# Side-chain swaps in a nanobody directed at an ABM domain-containing protein

A methionine on a helix of the target, its flexible, nonpolar side chain met by both CDR1 and CDR2 of the starting nanobody, was the most distinctive residue of the site. The target was an ABM domain-containing protein from Rhodobacterales.

Target sequence: MSKHVAEIVTFKLADGVSPADFTALMQRTEGFVRAQDGFVTRQLSQSEDGSWTDYVVWKDMATAQKVAQEFMQQDFTPEVMAAIAPDSASMRHEEVLWQMAP

Starting nanobody (VHH) sequence: QVQLVESGGGLVRTGGSLRLSCAASGSDGHLPFWKWYRQAPGLQREWIATIPIFDLTTYASSVEGRFTGSRENEETVYLYLNNLEPEDTAVYYCEVYEAKEKRDYWGQGTQVTVSS

Modelled complex:
């Protein structure tokens, strides 16, 4: 079995973007992400210092790569990129070794 | 009123290389999302690369491995064209999303011609 892959993006918001507006913007991506074969889970969080984390689990690395490519073609993507501060974003992938859910 | 100018096109032999540039001016906003397209004679405009605000450039399958897109700064992107083939002959255009006006701008294009 392929192991699940966590795709972890950390970033800051661009000037003038409120947390509420950004959350609503990212919710516009829900349909696209939910429709992906191999989507497992997603959460978006903010720390007290203003850093954000978009944490997505995919069934494998191939799915993560395919979805990243397709994401770049979506109508909402320019606005998402505009809401993120320049030079603040990083992405990494990690093998998920253990998960727990209710 | 963003203005985009593509440059760096020209005539090159099969197997050759070029670097295209796209430079923006007149922006007083954030330019976070760039694309490269091309249009060969008699064909529809073809998407070839997307350059987001972080280093995750994506490519059409027809150019992957041969073309490399990069962001120089907020106002300039490049497209490196390597191992060119006659089928790469086209006018190359850049597009940018301008965040303040929430609209796309296009350049006038730069011609790339690849001879046998």
């Amino acid at each position: 079995m392929s192991k699940h892959v966590a795709e972890i993006v950390t970033f800051k918001l661009a000037d003038g973007v409120s947390p509420a507006d950004f959350t609503a913007l990212m919710q516009r991506t829900e349909g696209f992400v939910r429709a992906q074969d191999g989507f497992v889970t997603r959460q978006l969080s903010q720390s007290e210092d203003g850093s954000w984390t978009d944490y997505v689990v995919w069934k494998d690395m191939a799915t993560a790569q395919k979805v990243a490519q397709e994401f770049m073609q979506q109508d909402f993507t320019p606005e998402v990129m505009a809401a993120i501060a320049p030079d603040s974003a990083s992405m990494r992938h990690e093998e998920v070794l253990w998960q727990m859910a209710p | 009123q963003v203005q985009l100018v593509e440059s760096g096109g020209g005539l090159v032999r099969t197997g050759g290389s070029l670097r295209l540039s796209c430079a923006a001016s007149g922006s007083d906003g954030h330019l976070p999302f760039w694309k490269w397209y091309r249009q060969a004679p008699g064909l529809q405009r073809e998407w070839i690369a997307t350059i987001p605000i972080f280093d995750l450039t994506t490519y059409a399958s027809s150019v992957e491995g041969r073309f490399t897109g990069s962001r120089e700064n907020e106002e300039t992107v490049y497209l490196y064209l390597n191992n060119l083939e006659p089928e790469d002959t086209a006018v190359y255009y850049c597009e940018v999303y301008e965040a303040k006006e929430k609209r796309d701008y296009w350049g006038q294009g730069t011609q790339v011609t690849v001879s046998s």

All structures and binding effects described here were predicted by computation, and none was measured. Residues are numbered sequentially along each chain, without an antibody numbering scheme.

That methionine, target M81, lay among the helical residues Q69, M72, Q73, T77, P78 and A82, which were followed by a loop bearing I84, P86, D87 and A89. A script chose the swaps, all in the binder, and made each candidate from the best design so far.

(1) The H30->L + F33->V candidate was predicted to bind far less strongly than the starting design. In CDR1, H30 had rested against target A82 and P86 and hydrogen-bonded to the I84 backbone, while F33 had covered target M72, T77, P78 and M81. The candidate could not be placed reliably on the target, and the loss could not be assigned to either swap alone.

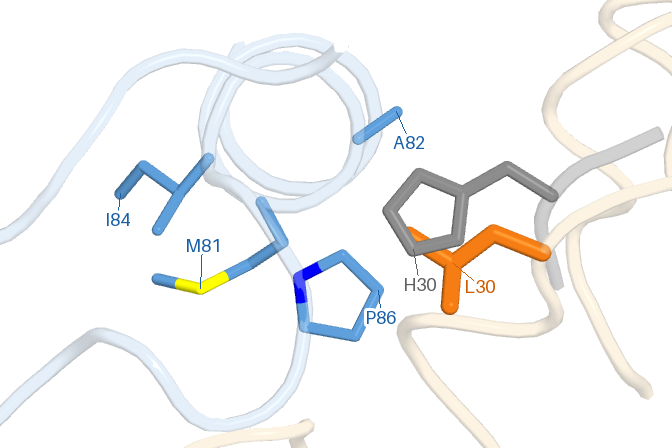
H30->L near target M81, A82, I84 and P86, with the old side chain gray, the new one orange and target residues blue. Here and below, any dashes link polar atoms that lie close in one sampled model; the text counts only contacts that most of the models share.

(2) The computed affinity of the H30->Y candidate, set against the starting design, came out about even. Tyrosine reproduced the packing on target A82 and P86 and the hydrogen bond to the I84 backbone, although framework E74 lost touch with P86. One polar aromatic ring apparently stood in for another. The swap was not kept.

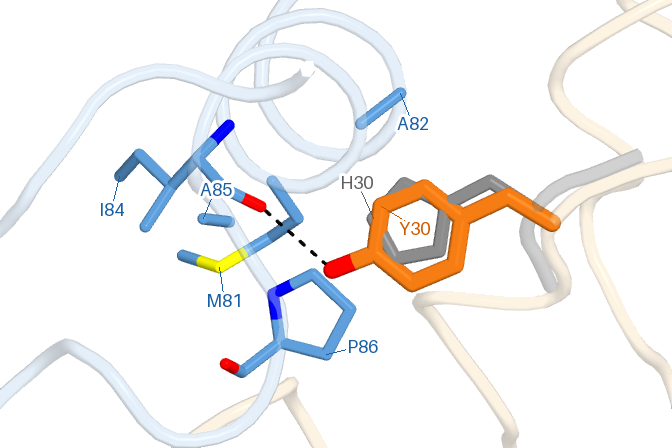
H30->Y with target M81, A82, I84, A85 and P86.

(3) With Y97->E in place, the target was predicted to be engaged far worse than by the starting design. Y97, in CDR3, had lain against target P78 and A82, and no dependable complex emerged with glutamate. A carboxylate probably suited these nonpolar residues poorly, particularly beside the acidic target E79.

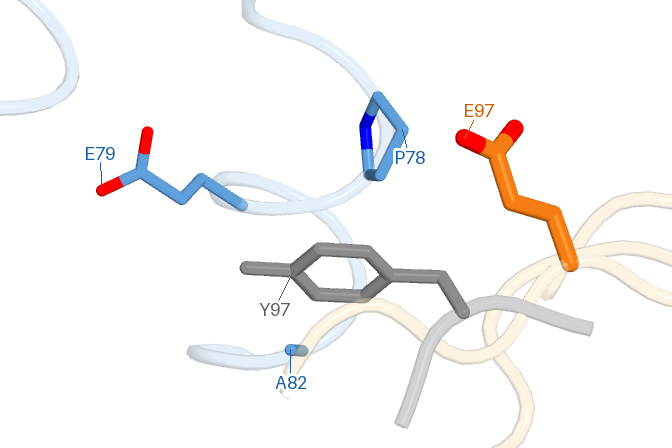
Y97->E with target P78, E79 and A82.

(4) Where F33->L was made, the binder's predicted affinity climbed. The phenylalanine had spanned target M72, T77, P78 and M81, whereas leucine kept only P78, and binder T50 gained a hydrogen bond to target Q73. The smaller hydrophobic side chain may have let neighbouring residues settle more favorably. This candidate became the best design so far.

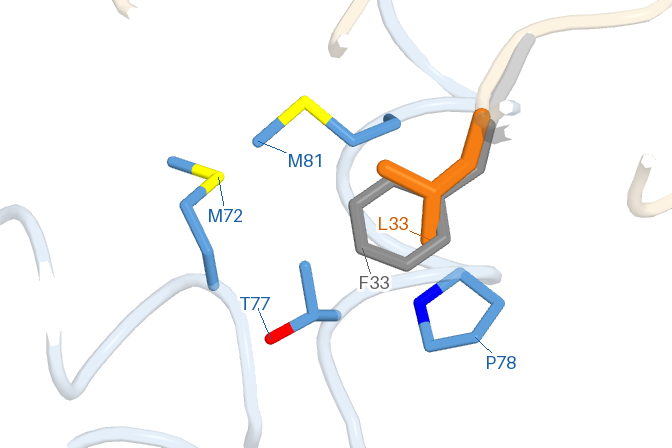
F33->L with target M72, T77, P78 and M81.

(5) The K102->R candidate, built from the F33->L design, was modelled as neither appreciably stronger nor weaker. In CDR3, lysine had only grazed target E79, and arginine formed a salt bridge with it. The cost of shedding water from the charges may have offset their attraction. The swap was not carried forward.

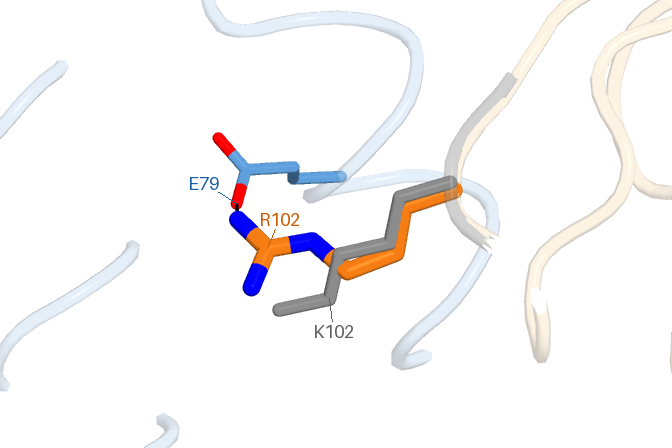
K102->R with target E79.

(6) When Y97->G was assessed, the candidate was predicted to bind far less strongly than the best design so far. Glycine removed the side chain that had covered target P78, and no trustworthy bound arrangement was found. Lost packing and a more flexible CDR3 backbone were both plausible causes.

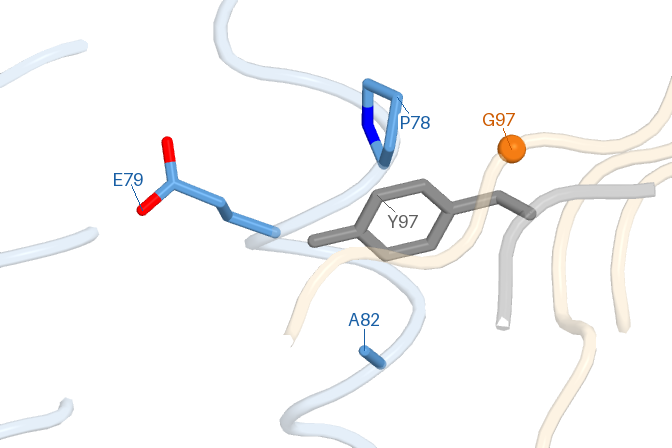
Y97->G with target P78, E79 and A82.

(7) The modelled affinity of the Y97->L candidate came out behind that of the best design so far. Leucine still met target P78, but target Q73 lost both its packing with framework W47 and its hydrogen bond with binder T50. An aliphatic side chain seemed only a partial substitute for the ring, perhaps because it altered how the binder sat.

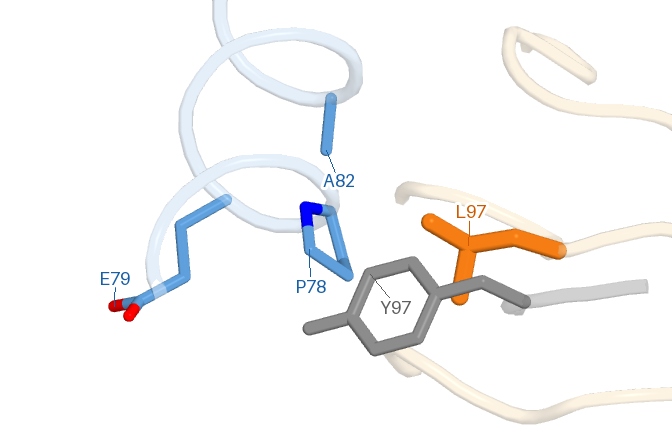
Y97->L with target P78, E79 and A82.

(8) With Y97->I in place, computed engagement of the target was far worse than for the best design so far. The tyrosine's contact with target P78 gave way to an uncertain placement of the binder. Because its isomer leucine had cost less, isoleucine suggested that shape mattered here, with branching next to the backbone a possible liability.

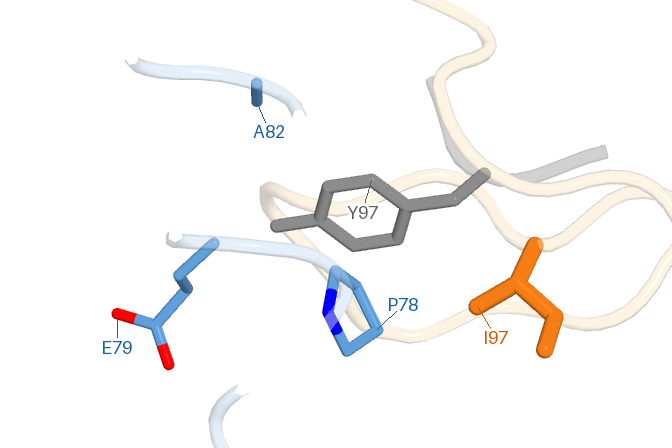
Y97->I with target P78, E79 and A82.

(9) Where Y97->K was made, predicted affinity fell steeply. A flexible, charged chain replaced the ring on target P78, and the complex could not be modelled with confidence. Although target E79 was nearby, a positive charge fared much as a negative one had, consistent with a need to cover the proline.

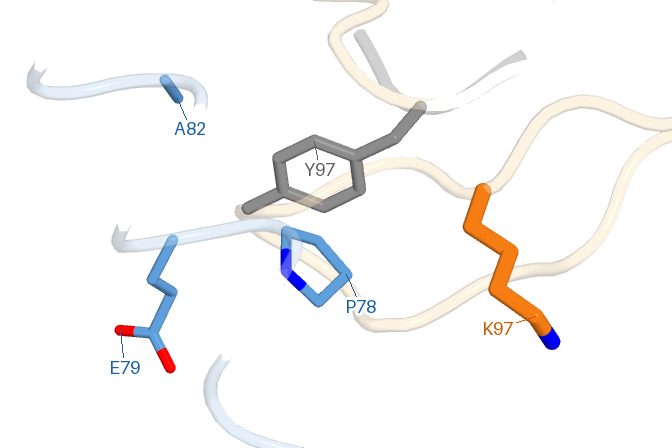
Y97->K with target P78, E79 and A82.

(10) The K35->T candidate was built from the best design so far and was predicted to be the weaker binder. K35, in CDR1, had only brushed target Q73. Threonine made no lasting target contact, and the hydrogen bond from binder T50 to Q73 disappeared, so the lysine may have helped to organize this polar patch.

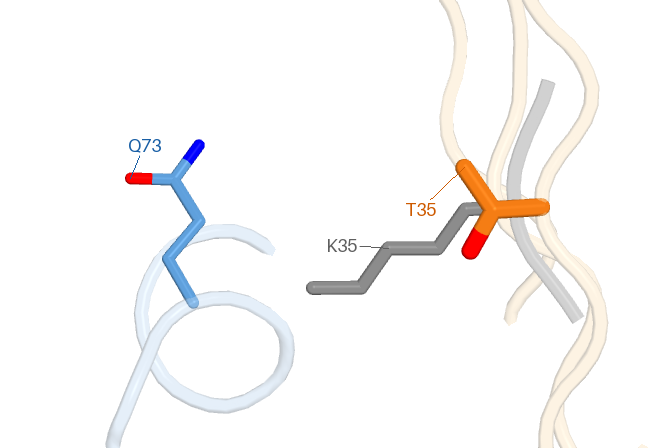
K35->T with target Q73.

(11) Assessed for binding, the L33->R candidate was computed to hold the target far less strongly than the best design so far. Leucine had sat against target P78, and arginine yielded no credible complex. A long, charged side chain was probably hard to accommodate beside the nonpolar target P78 and M81.

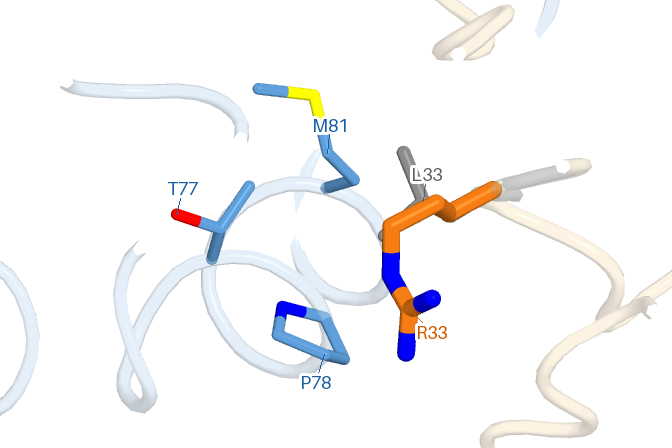
L33->R, laid onto the earlier design's pose, with target T77, P78 and M81.

(12) The expected affinity of the T58->G candidate, set against the best design so far, came out behind. In CDR2, threonine had packed against target Q69, which glycine scarcely reached. Removing the side chain presumably left this part of the helix less well covered and may also have loosened the binder's backbone.

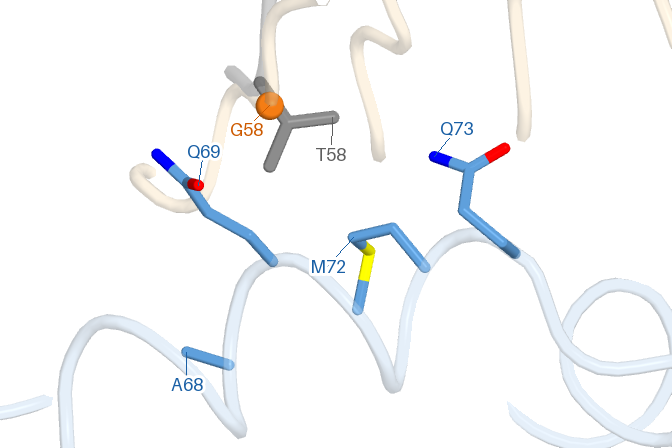
T58->G with target A68, Q69, M72 and Q73.

(13) With P32->W + T58->M in place, the target was predicted to be engaged far worse than by the best design so far. P32, in CDR1, had fitted against target M81 and A82, and binder T58 against target Q69. No reliable binding mode was obtained. Both swaps added bulk and could have crowded the interface, but neither was tested alone.

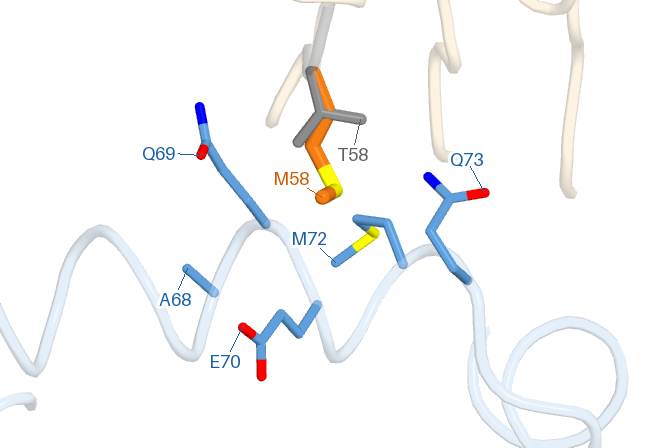
T58->M, laid onto the earlier design's pose, with target A68, Q69, M72 and Q73.

(14) Where T50->S + Y97->E was made, modelled affinity dropped sharply. T50, in CDR2, had hydrogen-bonded to target Q73, and binder Y97 had covered target P78; their replacements could not be positioned with confidence. Y97->E alone had been very damaging in candidate 3 and could have sufficed here, leaving the effect of serine unknown.

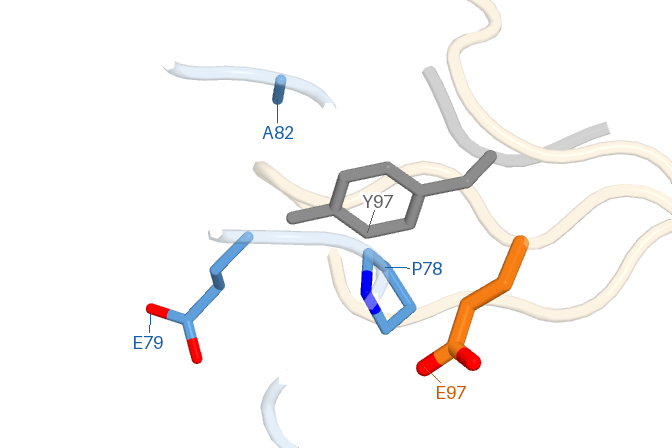
Y97->E with target P78, E79 and A82.

(15) The L56->F candidate was built from the F33->L design and was predicted to be the stronger binder. In CDR2, leucine had touched target A68 and the strand residue M91. Phenylalanine kept both and added target M72, in keeping with the tendency of aromatic rings to pack well against methionine. This apparently outweighed the loss of the contacts from binder W47 and T50 to target Q73, and the swap was carried forward.

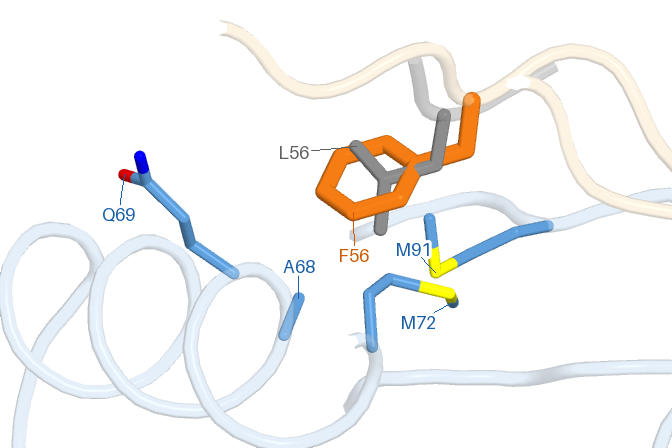
L56->F with target A68, Q69, M72 and M91.

(16) When H30->Y + D104->W was assessed, the candidate was predicted to bind more strongly than the best design so far. Y30 preserved the histidine's contacts with target A82, I84 and P86. In CDR3, D104 had made no stable contact, whereas tryptophan reached target P78. Binder W47 and T50 regained target Q73, while binder P52 and A99 parted from target M81 and A82, respectively. Since H30->Y alone had been neutral in an earlier background, tryptophan was the likelier source of the gain, though it was never tested separately. Both swaps were kept.

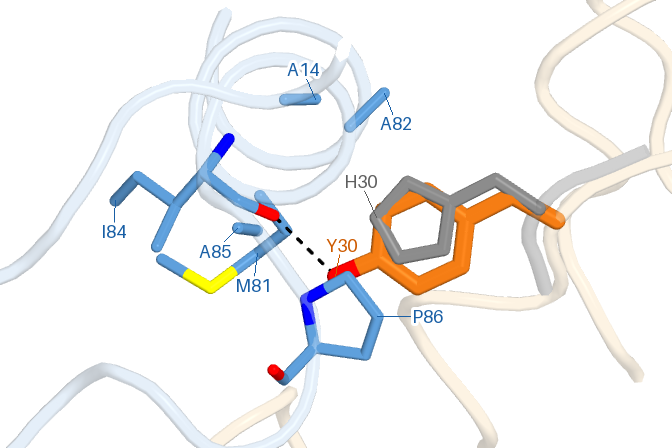
H30->Y with target A14, M81, A82, I84 and P86.

(17) The computed affinity of the I53->A candidate came out ahead of that of the best design so far. In CDR2, isoleucine had leaned on target M81 and I84. Alanine instead met target P86, and its backbone hydrogen-bonded to that of target D87, suggesting that the smaller residue let the two loops approach. Binder L33 gained target M81, and target M72 gained binder T50 while losing binder F54. The swap was retained.

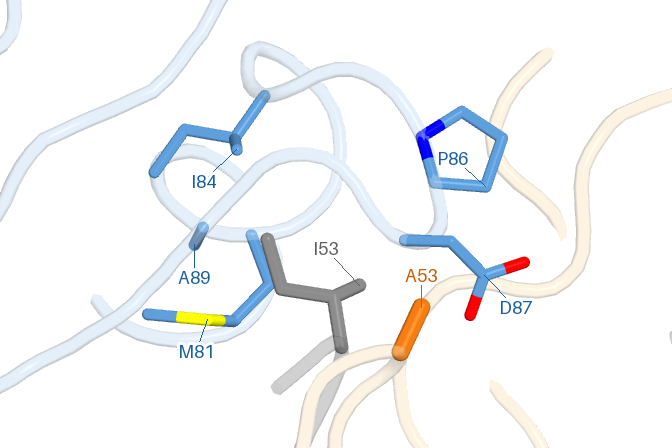
I53->A with target M81, I84, P86, D87 and A89.

(18) With F54->Y in place, predicted engagement of the target was worse than for the best design so far. Either ring at this CDR2 position lay against target M81 and A89, so the contacts did not explain the result. One possibility was that the added hydroxyl became partly buried without a hydrogen-bond partner.

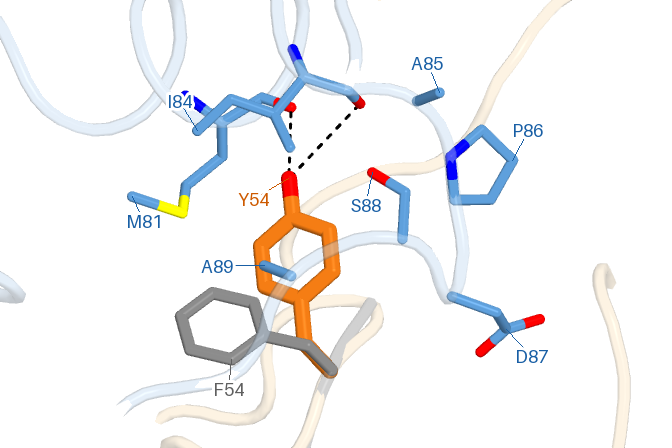
F54->Y with target M81, I84, P86, D87 and A89.

(19) Where Y97->D was made, expected affinity fell far below that of the best design so far. The ring on target P78 was gone, and no convincing complex was modelled. Aspartate was probably too short and polar to cover the proline, and its charge may have been repelled by target E79.

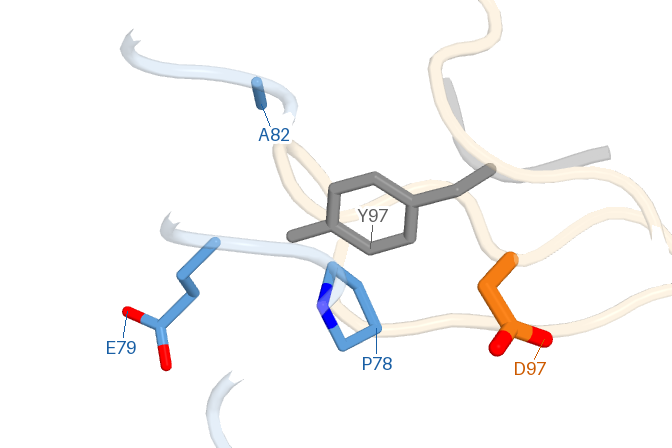
Y97->D with target P78, E79 and A82.

The best design overall was candidate 17, which carried H30->Y + F33->L + I53->A + L56->F + D104->W. It was predicted to bind far better than the starting design, and its interface was modelled with confidence.

Final sequence: QVQLVESGGGLVRTGGSLRLSCAASGSDGYLPLWKWYRQAPGLQREWIATIPAFDFTTYASSVEGRFTGSRENEETVYLYLNNLEPEDTAVYYCEVYEAKEKRWYWGQGTQVTVSS

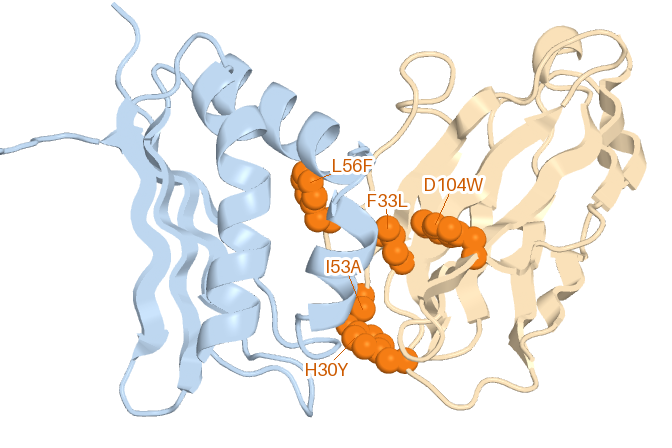
The whole final complex, with the target pale blue, the binder pale orange and the side chains that differ from the start as orange spheres.

Taken together, the predictions favored a binder that covered the target's methionines and prolines with nonpolar side chains of suitable size. Around target P78, they favored tyrosine at binder position 97, where every replacement lost ground, along with leucine at 33 and probably tryptophan at 104. Phenylalanine was preferred at binder 56, against target M72 and M91, and at binder 54, which joined binder P32 on target M81. Along the target loop, histidine or tyrosine at binder 30 supplied a hydrogen bond to the I84 backbone, and a small residue at binder 53 suited backbone pairing with D87.

Near target Q69 and Q73, the predictions favored keeping binder K35 and T58. The final model also had binder W47 and T50 on target Q73 and a salt bridge from framework R71 to target D87, although the worth of these contacts was not isolated. An added salt bridge to target E79 brought no clear predicted gain. In the binder, the predictions argued against charge at 33 or 97, loss of the ring at 97, a hydroxyl on F54, shortening of 35 or 58, and enlarging 32 and 58 together.